The target was an HPr-rel-A system PqqD family peptide chaperone from Actinomycetota, or possibly one domain of it.

Target sequence: MDERHPETPERSGEVWVRRETERVAVYVPATGQLHALNASALAIWELCDGMTTIDEMIRAVAELTDAGLEQAERDVVRTLDELAERGLVER

Starting nanobody (both chains numbered sequentially): DVQLVESGGGLVNPGGSLRLSCAASGRTFSRRVMGWFRQAPGKEREFVVAITPYYLTFDAVSLEGRFTISRDNAKNTVYLQINSLRPEDTAVYYCASARGRISRGLLLPAGYDYWGQGTLVTVSS

Here is the predicted structure of the unmutated complex.
């Protein structure tokens, strides 16, 4: 059957992760950049294990937030684009 | 195998705070989801909070954010900070451990494969 998003993104490179009060900070030693992830971005980033399809991420987000699948799809796709732009995932 | 030992339970006054600890054995602590559940007399074990290897946290909405989980991977220890204690928080509190893929199953006891013996928290009235 047809999967709409069969890709399996993977977190990029070596990073250091620290819990802050409201967010999780992801530090990239290779570039010296620090990224703060909110809960939704962190959840999606953590799911990027190279073995979870984007369709599976969409379903997980929809279930955990009680959101509809269309809203979850928009949120996951947007977040993955942002993470990829920052160099935190590879698609 | 993972072995989990809770501590820090006791008798507290309403409005007070308490910090529970869960010491974990085993080499894989930093890669596991850690959670806290509780069981009041005559009730089923219910989800309280959990924390993932990358520090994502989940908490039960009904508990209104009064329960905060944290982890110290260097000490193989997870903590539960309980604030604004109420008599209905009286329960045995259990630490639990699961393999770490984020899913709704982490909100249920069946999602966890290792459990501690529990520590009793009693909130007086």
């Amino acid at each position: 059957m047809d999967e709409r998003h069969p890709e399996t993104p993977e977190r990029s490179g070596e990073v250091w992760v620290r819990r802050e009060t409201e967010r999780v900070a992801v530090y990239v030693p290779a570039t010296g950049q620090l990224h703060a992830l909110n809960a939704s971005a962190l959840a999606i980033w953590e799911l990027c294990d190279g073995m979870t399809t984007i369709d599976e991420m969409i379903r997980a987000v929809a279930e955990l937030t009680d959101a509809g699948l269309e809203q979850a799809e928009r949120d996951v796709v947007r977040t993955l684009d942002e993470l990829a732009e920052r160099g935190l995932v590879e698609r | 195998d993972v072995q989990l030992v809770e501590s820090g339970g006791g008798l507290v006054n309403p409005g007070g705070s308490l910090r529970l600890s869960c010491a974990a054995s085993g080499r894989t602590f930093s890669r596991r989801v850690m959670g806290w559940f509780r069981q009041a007399p005559g009730k089923e074990r219910e989800f309280v909070v959990a924390i993932t290897p990358y520090y994502l946290t989940f908490d039960a909405v009904s508990l209104e954010g009064r329960f905060t989980i944290s982890r110290d991977n260097a000490k193989n220890t997870v903590y539960l900070q309980i604030n604004s204690l109420r008599p209905e928080d009286t329960a045995v509190y259990y630490c639990a451990s699961a393999r770490g893929r984020i899913s709704r199953g982490l909100l249920l006891p069946a999602g966890y494969d290792y459990w501690g013996q529990g520590t009793l928290v009693t909130v007086s009235s």

All structures were modelled, and whether an edit helped or hurt binding was a computed prediction, unconfirmed by experiment.

## Step 1: L56I+F58Y+R104G

L56I+F58Y+R104G scored far below the parent, here the starting design. In the parent's CDR2, L56 rested on the target's helical A39, L42 and A43, and F58 on target L64. In CDR3, R104 formed a salt bridge with target D66 and hydrogen-bonded to the backbone of target E63. The variant could not be placed reliably, and with all three positions changed, no single edit could be blamed.

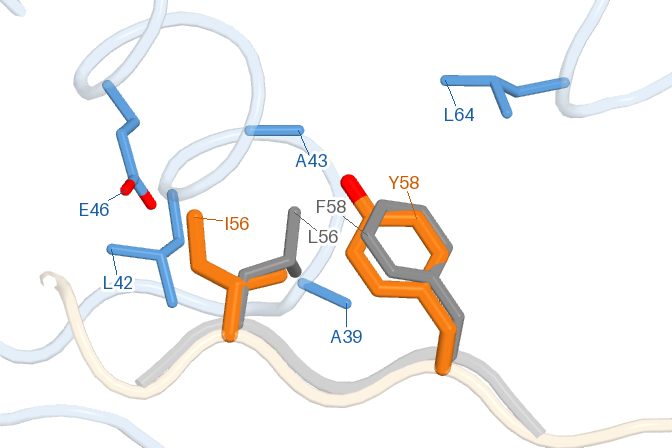
L56I and F58Y laid onto the parent's pose near target A39, L42, A43 and L64, with old side chains gray, new ones orange and target residues blue. Dashes in these pictures mark polar contacts in a single prediction; some don't hold up in repeat predictions, and the text doesn't count them.

## Step 2: L56I

On its own, L56I also scored far below the parent. Leucine had fitted against the small hydrophobic patch of target A39, L42 and A43, whereas isoleucine left the binding mode uncertain. The two are equal in size and similarly nonpolar, so shape was the likely problem: isoleucine branches next to the backbone and may not reach into the patch in the same way.

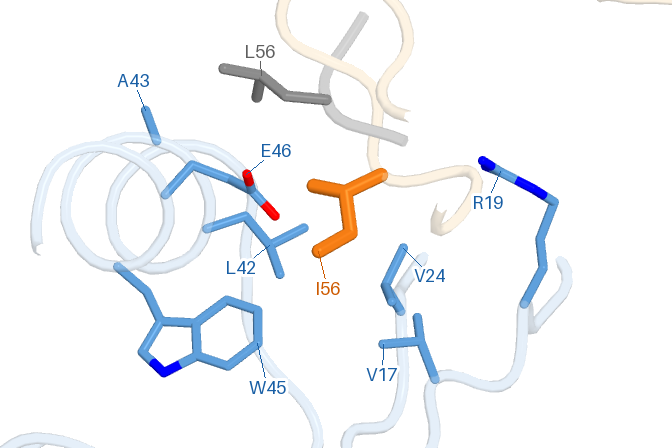
L56I with nearby target residues, including L42, A43, W45 and E46.

## Step 3: R104Y

With R104Y, the design scored far below the parent. The arginine had lain along target E63, bonded to its backbone and paired with target D66. Tyrosine can donate a hydrogen bond but has no positive charge, which probably suited this acidic end of the helix poorly. No dependable model of the complex emerged.

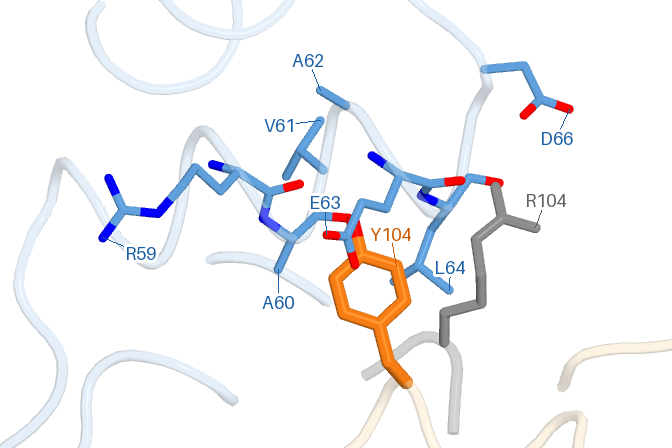
R104Y laid onto the parent's pose near target E63, L64 and D66.

## Step 4: I102L

The CDR3 edit I102L scored far below the parent. I102 had sat against A43 and E46 on the target helix that also carried binder L56, and the leucine variant found no convincing position. This was the reverse of the swap in step 2, suggesting that each site along this helix needed a particular branching pattern as well as a nonpolar side chain.

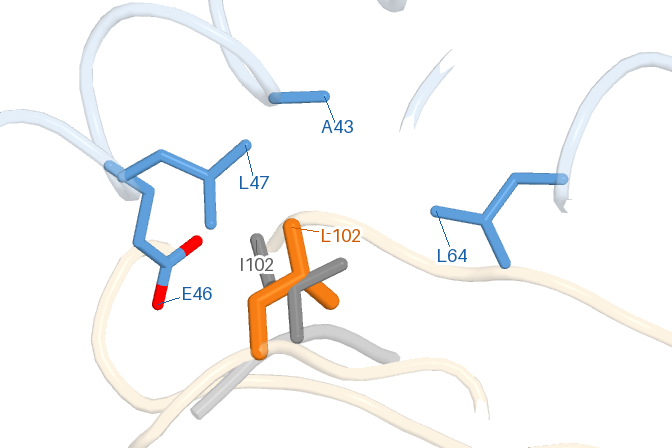
I102L beside target A43, E46, L47 and L64.

## Step 5: T57I

T57I, in CDR2, scored above the parent. Threonine had only grazed R19 on a target strand, while isoleucine settled against it. Arginine has a hydrocarbon stem beneath its charged tip, and the larger nonpolar side chain may have covered it better. Binder T52 lost its packing against target E46, but the edit was still a net gain and was carried forward.

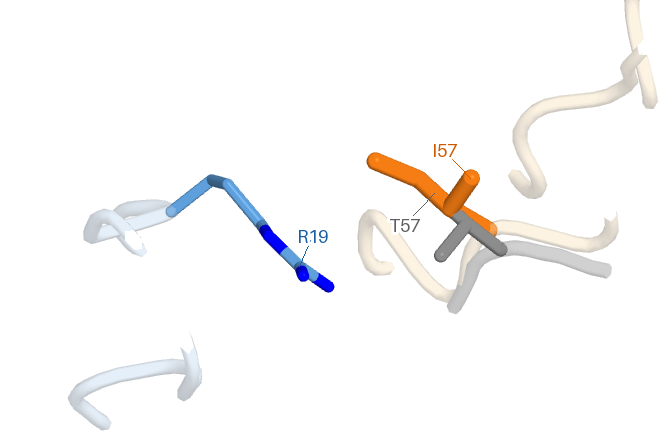
T57I next to target R19.

## Step 6: G105R

G105R scored above the new parent and was kept. Neither glycine nor arginine at this CDR3 position made lasting contact with the target, so the contacts did not explain the gain. Added positive charge may have complemented the acidic target, or replacing glycine may have stiffened the loop.

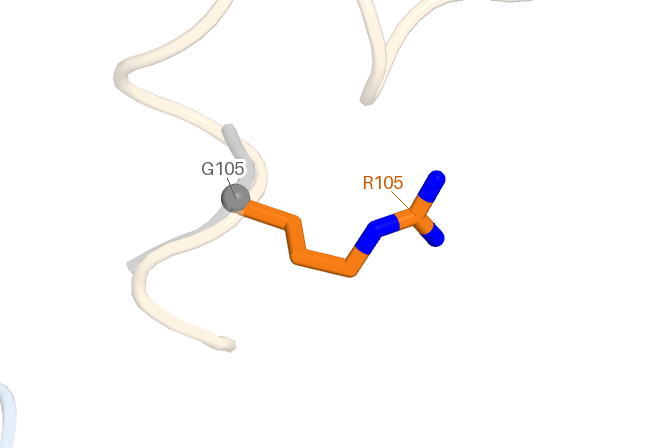
G105R, with no target residue close enough to be drawn.

## Step 7: T52Y+Y55A+F58A

The three CDR2 edits T52Y+Y55A+F58A scored far below the parent. Binder T52 had hydrogen-bonded to target E46, Y55 had covered target V17 and R19 while making a backbone hydrogen bond to R19, and F58 had touched target L64. The edits added bulk at the first site and removed aromatic rings from the other two. Crowding or lost packing could each have explained why the variant's placement was unresolved.

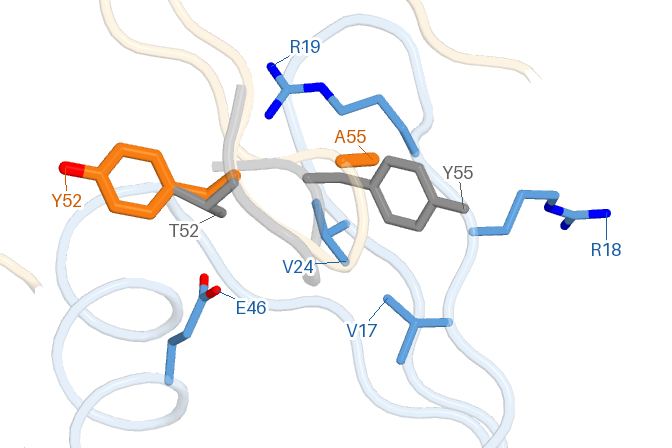
Y55A and T52Y laid onto the parent's pose near target V17, R18, R19 and E46.

## Step 8: T52H

Alone, T52H scored far below the parent. The binder's threonine had sat close to target E46 and offered it a hydroxyl. Histidine can also donate a hydrogen bond, yet it gave no trustworthy complex. Its ring, like that of tyrosine in step 7, may have been too large or held its donor in the wrong place.

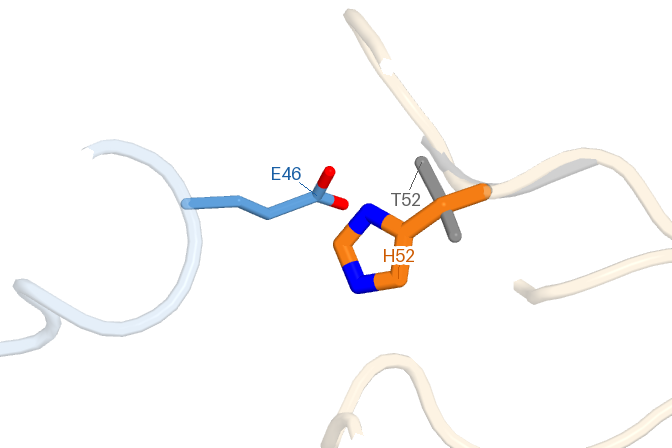
T52H laid onto the parent's pose beside target E46.

## Step 9: V33T+Y55L+G100R

Together, V33T+Y55L+G100R scored above the parent, and all three edits were carried forward. L55 kept the tyrosine's contacts with target V17 and R19, including the backbone hydrogen bond, and also reached target R18. The strand therefore did not require an aromatic ring here. Binder positions 33 in CDR1 and 100 in CDR3 had no persistent target contact before or after. The gain could have come from leucine's fit, the extra positive charge or an indirect effect on the loops, and no variant separated these.

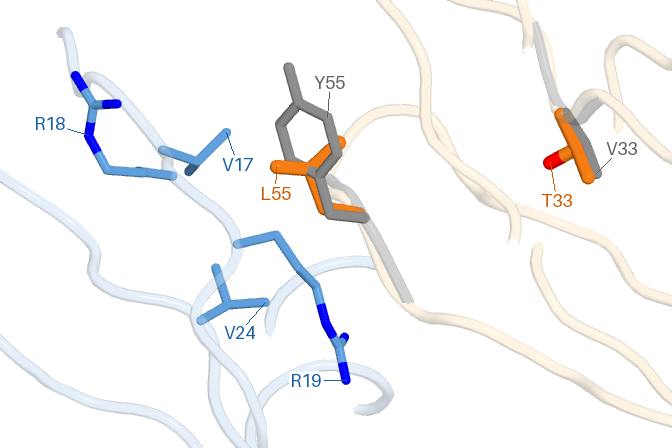
Y55L and V33T, with target V17, R18, R19 and V24.

## Step 10: Y54E+L56V+R101L

Y54E+L56V+R101L scored far below the parent and had no well-defined binding mode. In the parent, CDR2's Y54 nestled among target R11, V17, W45 and E46, with a hydrogen bond to R11 and a backbone hydrogen bond to E46. CDR3's R101 touched target L47, hydrogen-bonded to target T52 and formed a salt bridge with target E56. The edits put an acid near target E46, shortened binder L56 and removed the charge that paired with target E56, any of which could have been costly.

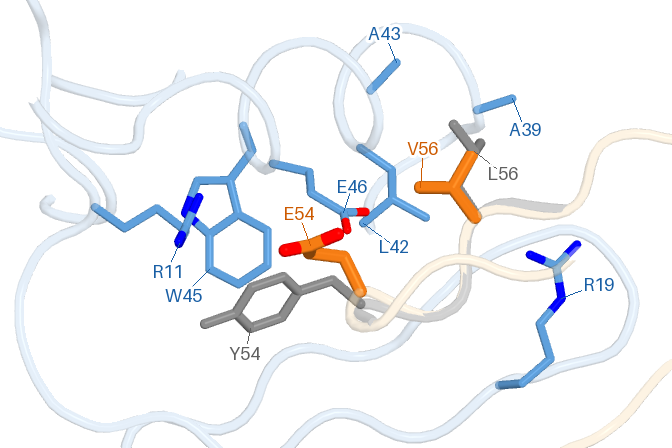
Y54E and L56V laid onto the parent's pose near target R11, A39, L42, A43, W45 and E46.

## Step 11: P53L

P53L scored below the parent. The CDR2 proline had only brushed target E46. Leucine, which has the backbone NH that proline lacks, made a backbone hydrogen bond to E46, but neighbouring binder Y54 lost its own. One bond had been traded for another, and proline's rigidity may have held the loop in a more favorable shape.

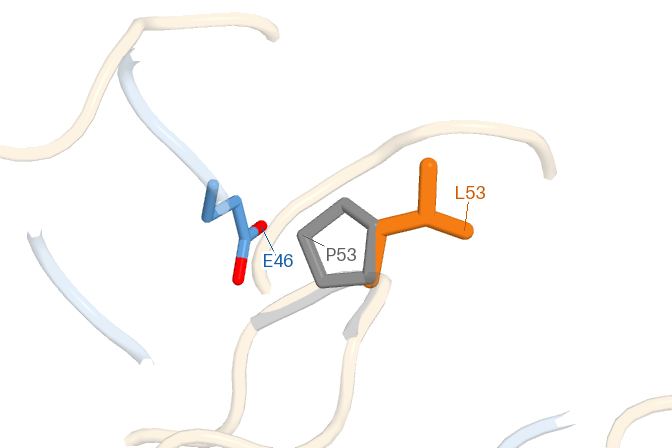
P53L beside target E46.

## Step 12: P53L+R101S+R104K

The combination P53L+R101S+R104K scored far below the parent. L53 again bonded to target E46 through its backbone. S101 lost the arginine's links to target T52 and E56 and kept only a glancing contact with target L47. K104 retained the salt bridge with target D66 and leaned on target E63 and L64, but lacked the hydrogen bond to the E63 backbone. The drop exceeded that of P53L alone, suggesting that one or both arginine replacements added to the cost.

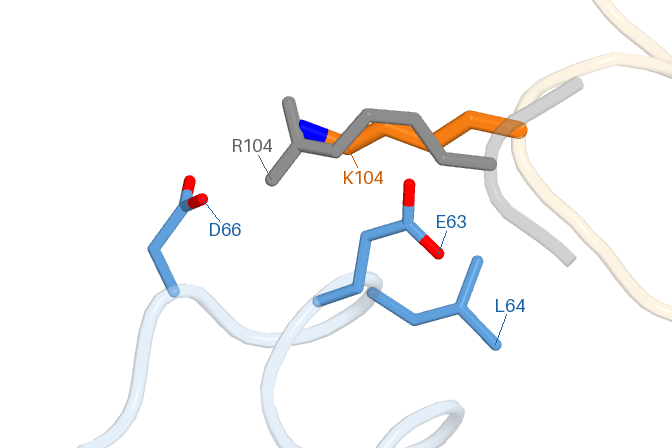
R104K near target E63, L64 and D66.

## Step 13: L56A+F58M+I102R

L56A+F58M+I102R scored far below the parent. All three binder positions had made nonpolar contacts with the target's helices: L56 with A39, L42 and A43, F58 with L64, and I102 with A43, E46 and L47. The variant could not be positioned with any certainty. Alanine probably left a gap and arginine may have fitted poorly despite the nearby acid, but neither those effects nor that of methionine was isolated.

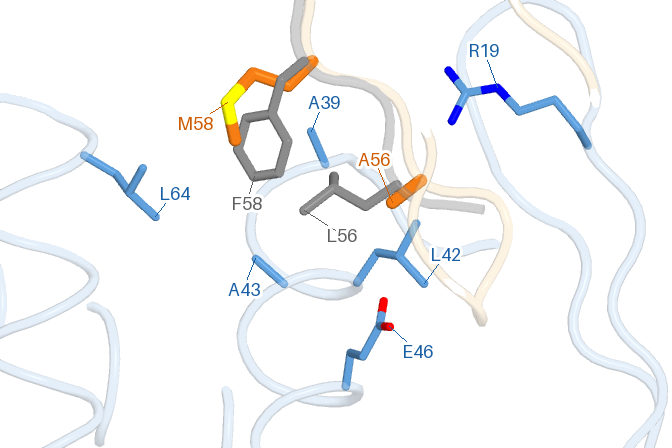
L56A and F58M laid onto the parent's pose near target A39, L42, A43 and L64.

## Step 14: L55Q+R101E+R104N

With L55Q+R101E+R104N, the design scored far below the parent, and its placement was again unreliable. Glutamine put a polar group where leucine had covered target V17, R18 and R19. The other edits removed the partners of target E56 and D66, and binder E101 would have faced a like charge in the parent's pose. Lost charge pairing was a plausible cause, though L55Q may also have contributed.

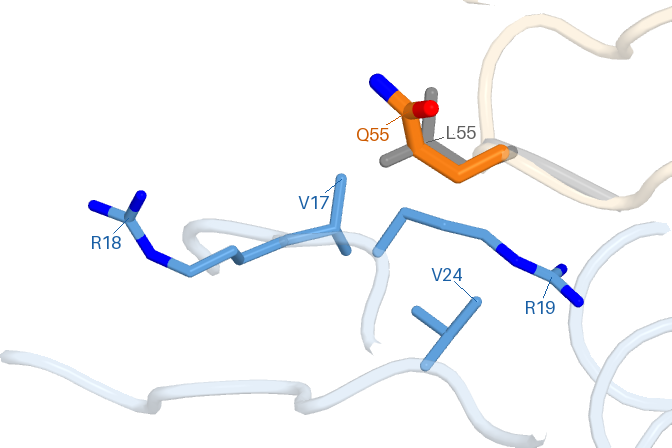
L55Q laid onto the parent's pose near target V17, R18, R19 and V24.

## Step 15: L56K

The single edit L56K scored far below the parent and yielded no credible binding arrangement. Lysine brought a charge to the patch of target A39, L42 and A43, which offered no side chain to pair with it. Taken with the isoleucine, valine and alanine variants, this suggested that the patch wanted leucine's length and shape as well as its hydrophobicity.

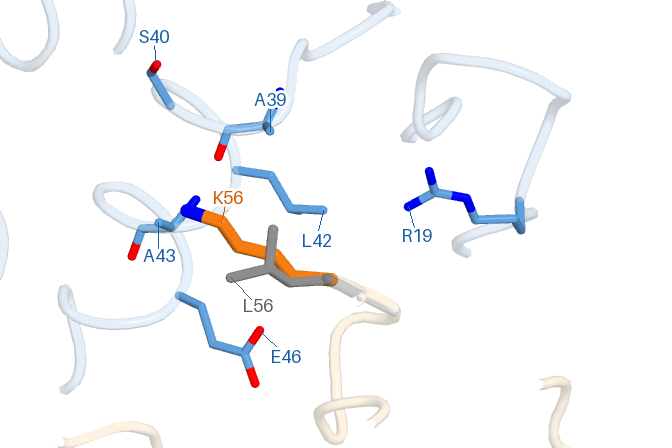
L56K laid onto the parent's pose near target A39, S40, L42 and A43.

## Step 16: Y54K

Y54K scored far below the parent. Tyrosine had spread its ring across target V17, W45 and E46 and hydrogen-bonded to target R11. Lysine might have paired with E46, but it lacked that flat surface and would have brought a positive charge near R11. As with the glutamate variant in step 10, the complex was left undetermined, consistent with a site suited to a neutral aromatic residue.

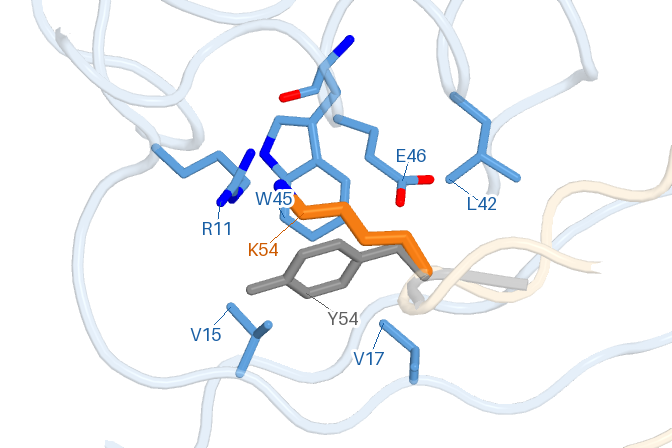
Y54K laid onto the parent's pose near target R11, V17, W45 and E46.

## What the target wanted

The best design came from step 9 and carried V33T+Y55L+T57I+G100R+G105R. It scored far above the starting design, and its interface was predicted with confidence.

Final sequence: DVQLVESGGGLVNPGGSLRLSCAASGRTFSRRTMGWFRQAPGKEREFVVAITPYLLIFDAVSLEGRFTISRDNAKNTVYLQINSLRPEDTAVYYCASARRRISRRLLLPAGYDYWGQGTLVTVSS

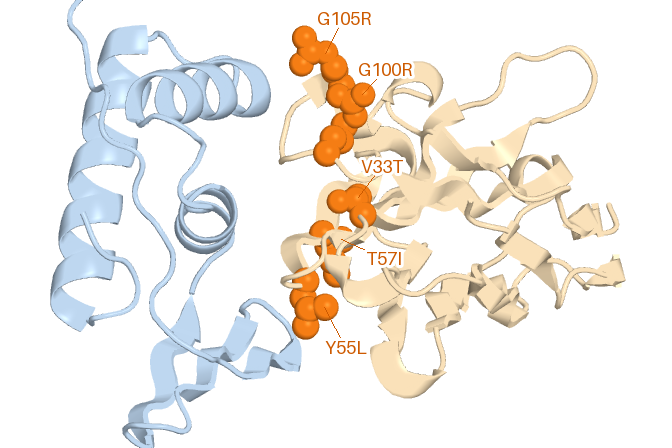
The whole final complex, with the target pale blue, the binder pale orange and side chains that differ from the start as orange spheres.

The predictions favored closely fitted nonpolar contacts along the target's A39 to L47 helix: binder L56 on A39, L42 and A43, binder I102 on A43, E46 and L47, and the ring of binder Y54 among R11, V17, W45 and E46. They also favored the binder's small T52 as a hydrogen-bond donor to target E46, with P53 beside it. The target's V17 to R19 strand was more accommodating, taking tyrosine or leucine at binder position 55 and preferring isoleucine to threonine at 57. Binder F58 covered target L64, although it was never changed alone.

In CDR3, the predictions favored keeping R104 for target E63 and D66 and, on evidence from combined edits only, R101 for target T52 and E56. Further arginine helped at binder position 105 and accompanied a gain at 100, without steady contact in either case. The changes to avoid for predicted binding were charged residues at binder positions 54 and 56, rings at 52, loss of the proline at 53 or of either salt-bridging arginine, and even swaps between leucine and isoleucine at 56 and 102.